# A helical minibinder on the surface of an ArsR regulator

The surface we are looking at was long, helical and largely hydrophobic, with aromatic side chains in the middle, leucines toward one end and charges scattered along it. It belonged to our target, an ArsR-family DNA-binding transcriptional regulator from Pseudomonadota, and a 93-residue minibinder covered it with five helices.

The target sequence: MIMQTNLPDVFGALADPTRFAIIERLLKEGDLPVGDLAEPFAMSAPAISRHIKLLENAGLIERRVEKQWRVCALKKERFADLHDWIERYRAFWNTSFDRLEVLLDKQQGDNK

The starting binder: SQAEMERLIRKILRGDYSDDDVDELRRALAAAPTSPREALKTALAEVVKEIVVDAYAREYGASKDEIRNFLDRIMASGGSFGERVSDWLEGAQ

Folding the sequences together gives this model.
Amino acid sequence: MIMQTNLPDVFGALADPTRFAIIERLLKEGDLPVGDLAEPFAMSAPAISRHIKLLENAGLIERRVEKQWRVCALKKERFADLHDWIERYRAFWNTSFDRLEVLLDKQQGDNK
Amino acid sequence: SQAEMERLIRKILRGDYSDDDVDELRRALAAAPTSPREALKTALAEVVKEIVVDAYAREYGASKDEIRNFLDRIMASGGSFGERVSDWLEGAQ
């Protein structure tokens, strides 16, 4: 079986707390220079660059050169897939909860 | 116990349950230190997470630990991560 690279790569990329925090920041603040992303973390510039490359390889961000600045921006395609997945997860939970509540409240009888 | 509630919920969601299983779950929820509804939410959250982890690992050959870690982060956000993604997608650019 050929493994789909779309969502499993996303799960691996976002399992790490640093990469998750980077994505959260871009969601909140919009496009940011690589240097700005590195400042909050107690790690080297090469270490942050590796995290950014892993996010790029997963299709979650792209890098653009604007003059002498490297800017990170979120990519819509992968986030649309992620949104659909989160919604299906939420729907499954809600459906399961409703079914359990109905079942647990059910009295003896023939009508539903 | 939490583990017993989870076991019974798994049986019910799987469709492999009896009226006795439902009664046993009802009693376990009523005995919980929180409200029965909150106890159900807590137990169901854990069951659904593991169902989804197992299904995705099987279907895509992905690491269970990675899927679990990702789901744990989303759940710890209280739903705010999903909302921020949705808002960003709807926004310009």

Nothing was measured in a lab: the structures were predicted, and each outcome was a computed judgement of the interface. Every trial was built on, and compared with, the best design so far, which I'll call the current lead.

## The aromatic middle and its neighbours

Trial 1 paired A45L in binder helix 3 with R73F in helix 4, and was predicted to be binding-neutral. Leucine only grazed the target's Y89 and W93. Phenylalanine lay against target A15, D16, P17 and F20, but gave up arginine's hydrogen bond to the A15 backbone. The starting design stayed in front.

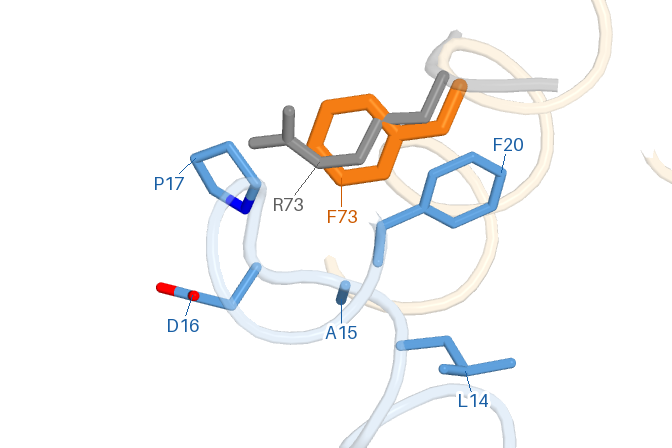
R73F beside target L14, A15, D16, P17 and F20, with the old side chain gray, the new one orange and target residues blue. Here and below, any dashes link polar atoms that lie close in one sampled model; a bond that most other predictions lack is treated as absent in the text.

Trial 2 made Y56F in helix 3, and predicted affinity stayed at the current lead's level. Removing the hydroxyl cost a hydrogen bond to target W85, yet the ring still rested on F11 and W85 and now reached L7 and P8. That bond seemed dispensable, or else the added packing offset it.

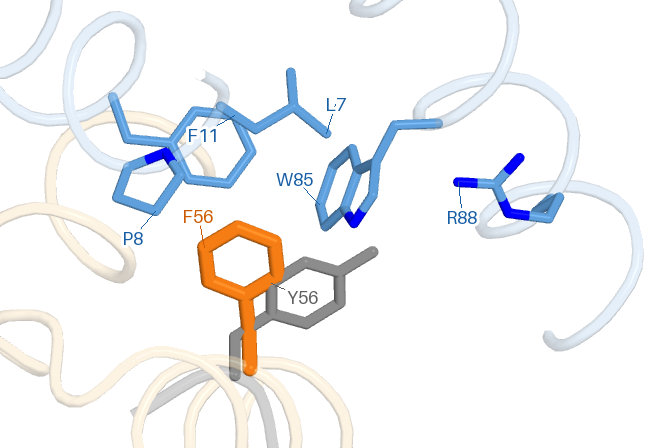
Y56F with target L7, P8, F11, W85 and R88.

Trial 3 combined L40Y and A45L in helix 3, and the model said the interface held its strength. Tyrosine kept leucine's partners and hydrogen-bonded to target E101, while binder L45 settled against target W93. However, binder R37 and K41 lost their packing on target F97 and W93 respectively, perhaps cancelling any benefit.

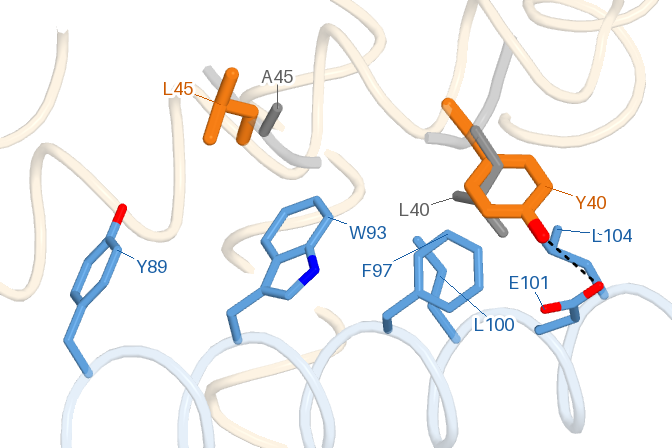
L40Y and A45L with target Y89, W93, F97, L100, E101 and L104.

## Charged edges and the backbone at target L14 and A15

Trial 4, the charge reversal R84E in helix 5, was neutral for predicted binding. Arginine had formed a salt bridge with target E24. Glutamate sat near that like charge, but paired with K28 and leaned on L27. The target apparently offered a partner for either sign.

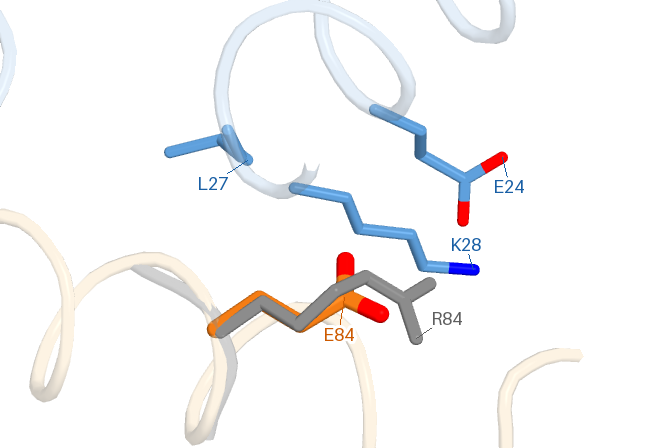
R84E with target E24, L27 and K28.

Trial 5 brought together Y56H in helix 3 and R73N in helix 4, and raised predicted affinity over the current lead. Histidine preserved the packing on target F11 and W85 and the hydrogen bond to W85. Asparagine bonded to the target backbone at L14 as well as A15, giving up packing on A15 and P17, and binder I74 came against target F20. A short amide may have suited that backbone better than a long, flexible arginine, but neither mutation was tried alone. Both were carried forward.

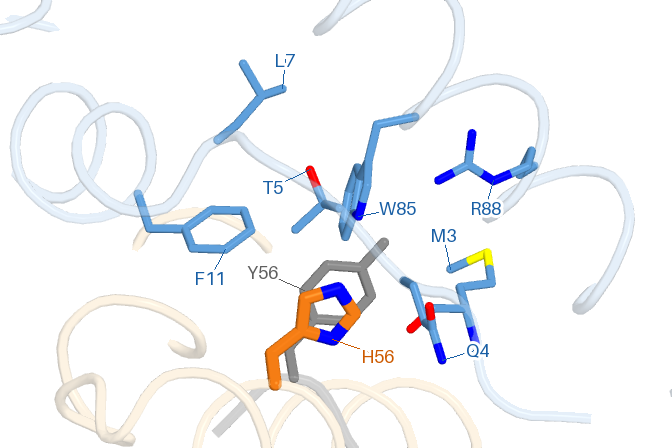
Y56H with target M3, Q4, T5, L7, F11, W85 and R88.

Trial 6 placed G15D in the loop after helix 1, and by the model's account the interface was about as strong as before. Glycine had no consistent partner, whereas aspartate formed a salt bridge with target R99. Such pairs often earn little, because water already solvates both charges well.

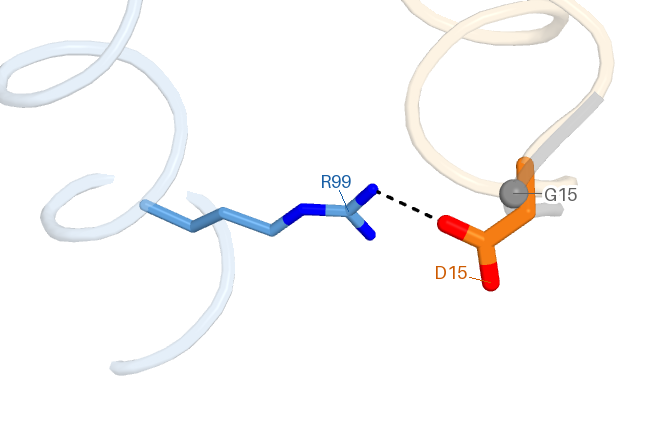
G15D with target R99.

## The hydrophobic patches under binder helices 3 and 5

Trial 7, with E66F in helix 4 and L89E in helix 5, was a predicted loss for binding. Phenylalanine met the same target residues as glutamate had, G12 and A15. At binder position 89, leucine had covered target F79, A80 and H83, and glutamate kept only A80. Putting a charge on that patch was a plausible cause, though E66F could have contributed.

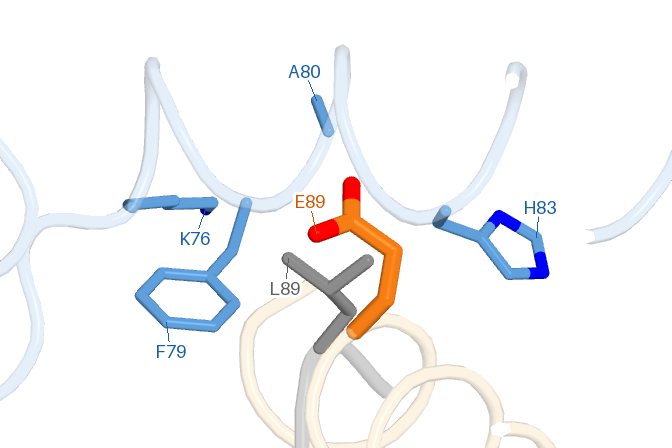
L89E with target K76, F79, A80 and H83.

Trial 8 trimmed helix 3 with L44A, and computed affinity remained at the current lead's baseline. Leucine had spanned target W93, S96, F97 and L100, while alanine reached only W93. Binder A45 and V52 picked up target W93 and F92 respectively, so neighbours may have compensated.

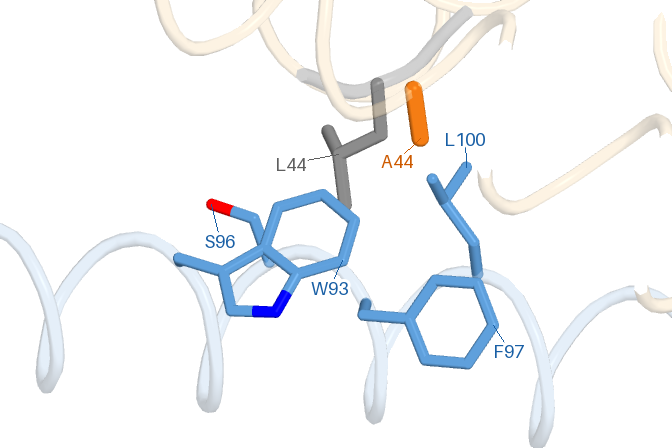
L44A with target W93, S96, F97 and L100.

Trial 9 made F81V in helix 5, and the model said the interface weakened. The ring had nestled among target F20, I23, E24, L27, L82 and I86, and valine retained just F20 and E24. It was presumably too short to fill that hollow, and a new hydrogen bond from binder S86 to target H83 did not make up the difference.

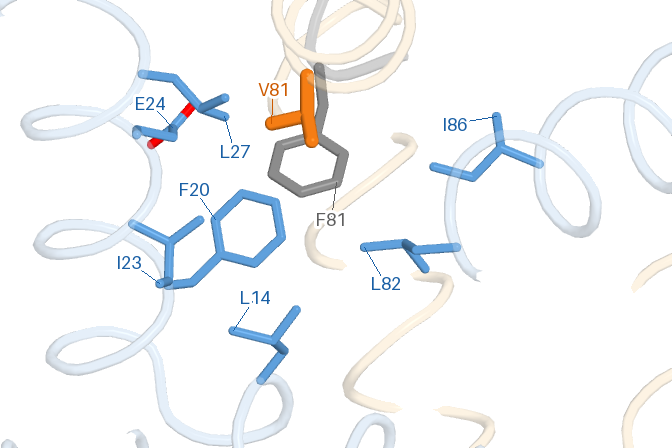
F81V with target L14, F20, I23, E24, L27, L82 and I86.

## The flanks around target L104 and F79

Trial 10, R26Q in helix 2, came out binding-neutral in the prediction. Arginine had hydrogen-bonded to the target backbone at L103, L104 and K106. Glutamine kept only the bond to L104 and the packing there, which appeared to be enough.

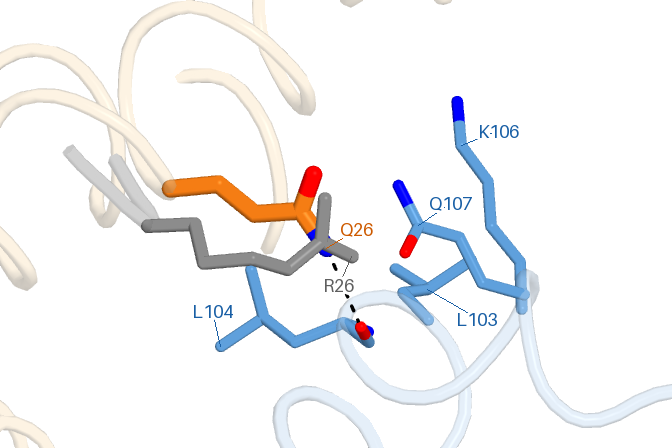
R26Q with target L103, L104, K106 and Q107.

Trial 11 joined L13V in helix 1 to L40R in helix 3, and expected affinity stayed close to the current lead's. Binder position 13 traded target S96 for F92, and its backbone bonded to R99. The new arginine lost target L100 and formed a salt bridge with E101, but binder R37 lost its own. In effect, the bridge changed hands.

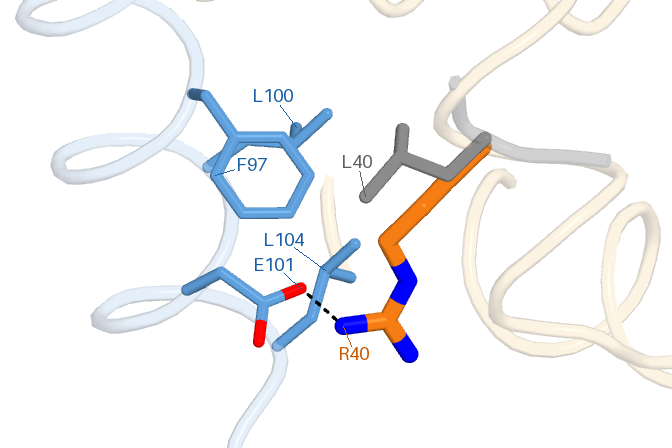
L40R with target F97, L100, E101 and L104.

Trial 12 returned to helix 2 with R26F, which the model judged to leave the interface about as strong. Arginine's bonds to the target backbone disappeared, the ring lay on target L104 and Q108, and binder D23 bonded to target Q107. Taken with glutamine, this suggested a tolerant position where each side chain still found L104.

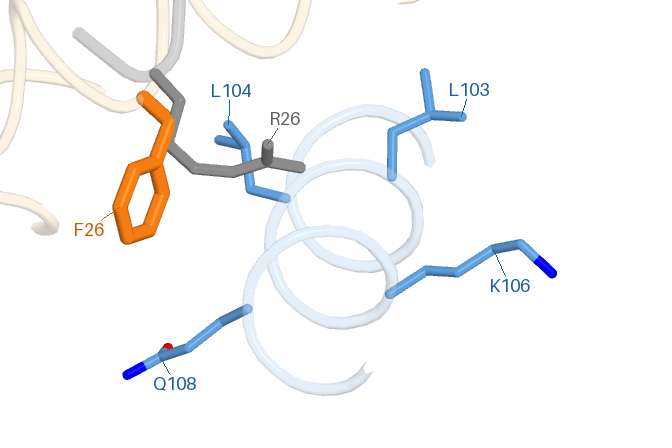
R26F with target L103, L104, K106 and Q108.

Trial 13, L89V in helix 5, was neither a gain nor a loss for predicted binding. Valine reached target F79, A80 and H83 just as leucine had. Glutamate had failed to do that, so nonpolar character probably mattered more here than length.

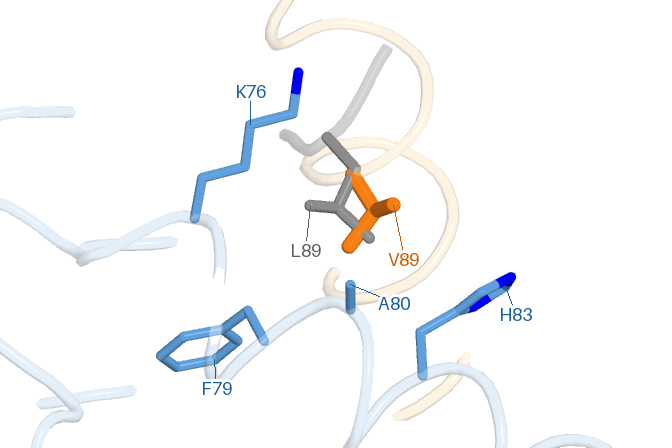
L89V with target K76, F79, A80 and H83.

Trial 14 put R37F into helix 3 and, against the current lead, kept modelled affinity at baseline. Packing on target F97 survived, and the salt bridge to E101 went. That charge pair did not look essential.

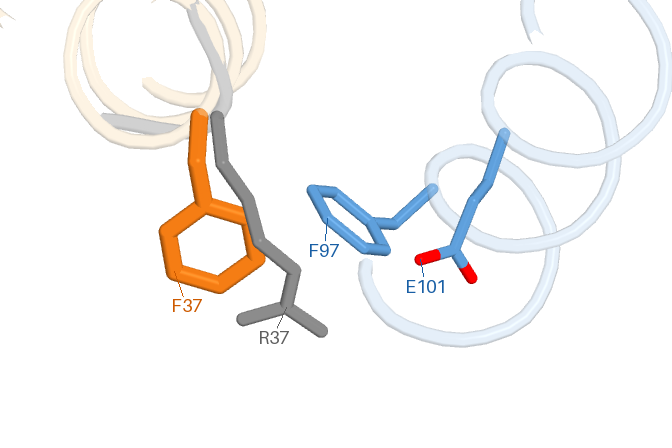
R37F with target F97 and E101.

## The target's aromatic rings and the rim at K76

Trial 15 made I67L in helix 4, and the model said the interface strengthened. Isoleucine had touched target F11, and leucine reached W85 as well. Binder V52 also gained target F92, and binder F70 gained target F20. These isomers differ only in where they branch, so shape was the likely reason: moving the branch outward may have let the helix sit more snugly against the rings. This design became the current lead.

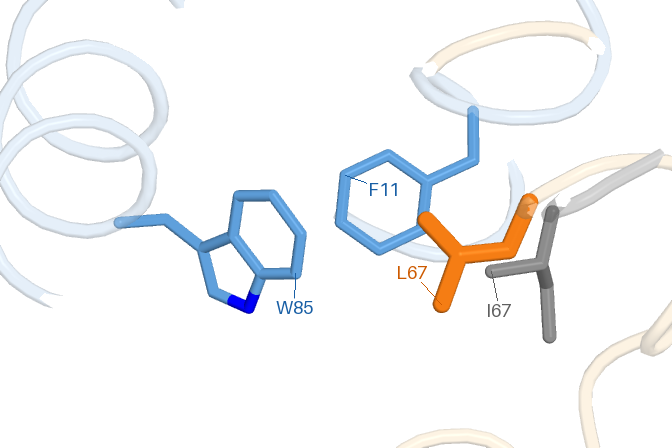
I67L with target F11 and W85.

Trial 16, A92L in the binder's C-terminal tail, was computed to be binding-neutral. Alanine had only brushed target K76, and leucine rested against it. Contact between a tail and a flexible lysine probably offered little, and the mutation was not kept.

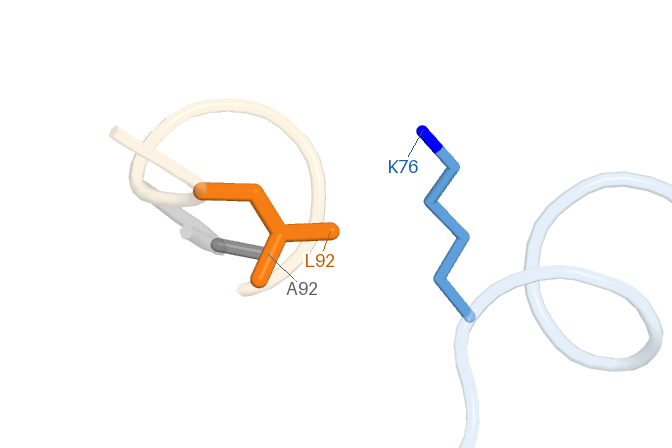
A92L with target K76.

Trial 17 combined V48A in helix 3 with N73P in helix 4, and predicted affinity fell far below the current lead's. Valine had sat among target Y89, F92 and W93, while alanine held only F92. Proline lost the hydrogen bonds to the backbone of target L14 and A15. It may also have distorted helix 4, since binder F70 and L71 let go of target F20 and Y89 respectively. Either mutation, or both, could have caused the drop.

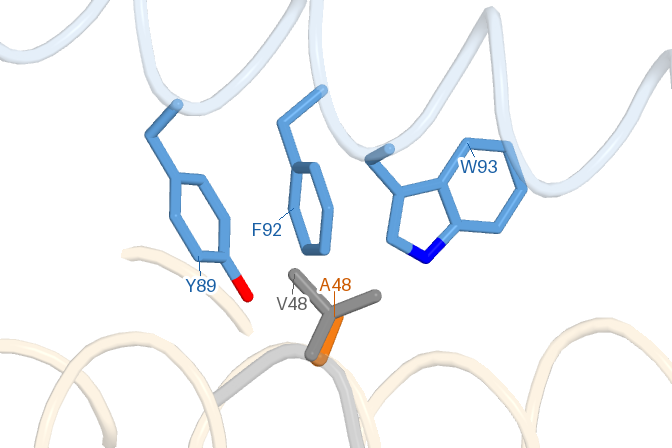
V48A with target Y89, F92 and W93.

## The whole interface

The best design overall came from trial 15. It carried Y56H, I67L and R73N, and was predicted, with a confidently modelled interface, to bind far better than the start.

Its sequence: SQAEMERLIRKILRGDYSDDDVDELRRALAAAPTSPREALKTALAEVVKEIVVDAHAREYGASKDELRNFLDNIMASGGSFGERVSDWLEGAQ

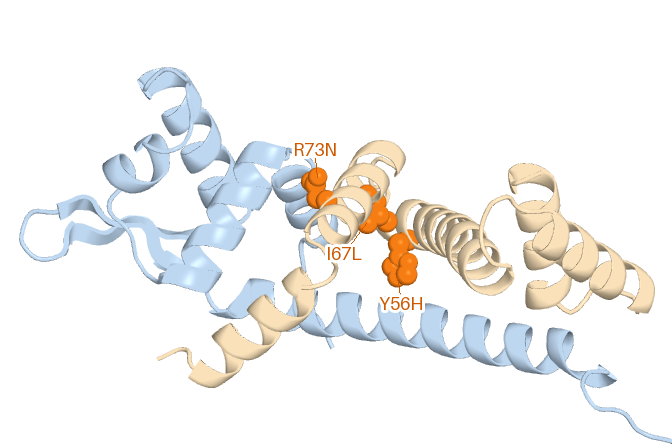
The final complex, with the target pale blue, the binder pale orange and the side chains that differ from the start as orange spheres.

So what did this target want? The predictions favored well-fitted hydrophobic side chains: a large ring at binder position 81 for the hollow by target F20 and I86, and leucine over isoleucine at binder 67 against target F11 and W85. Paired mutations pointed, less certainly, to valine at binder 48, a nonpolar residue at 89, and asparagine at 73 bonding to the target backbone. Binder H56 arrived with that asparagine, but showed no steady contact in the final structure. Binder V52, F70, V85 and W88 also packed broadly, though they were never varied.

The predictions were tolerant at binder positions 26, 37, 40 and 44, and gave no clear reward for adding or rearranging salt bridges. They argued against shrinking binder F81 and, with the caution due to paired mutations, against alanine at 48, glutamate at 89 and proline at 73.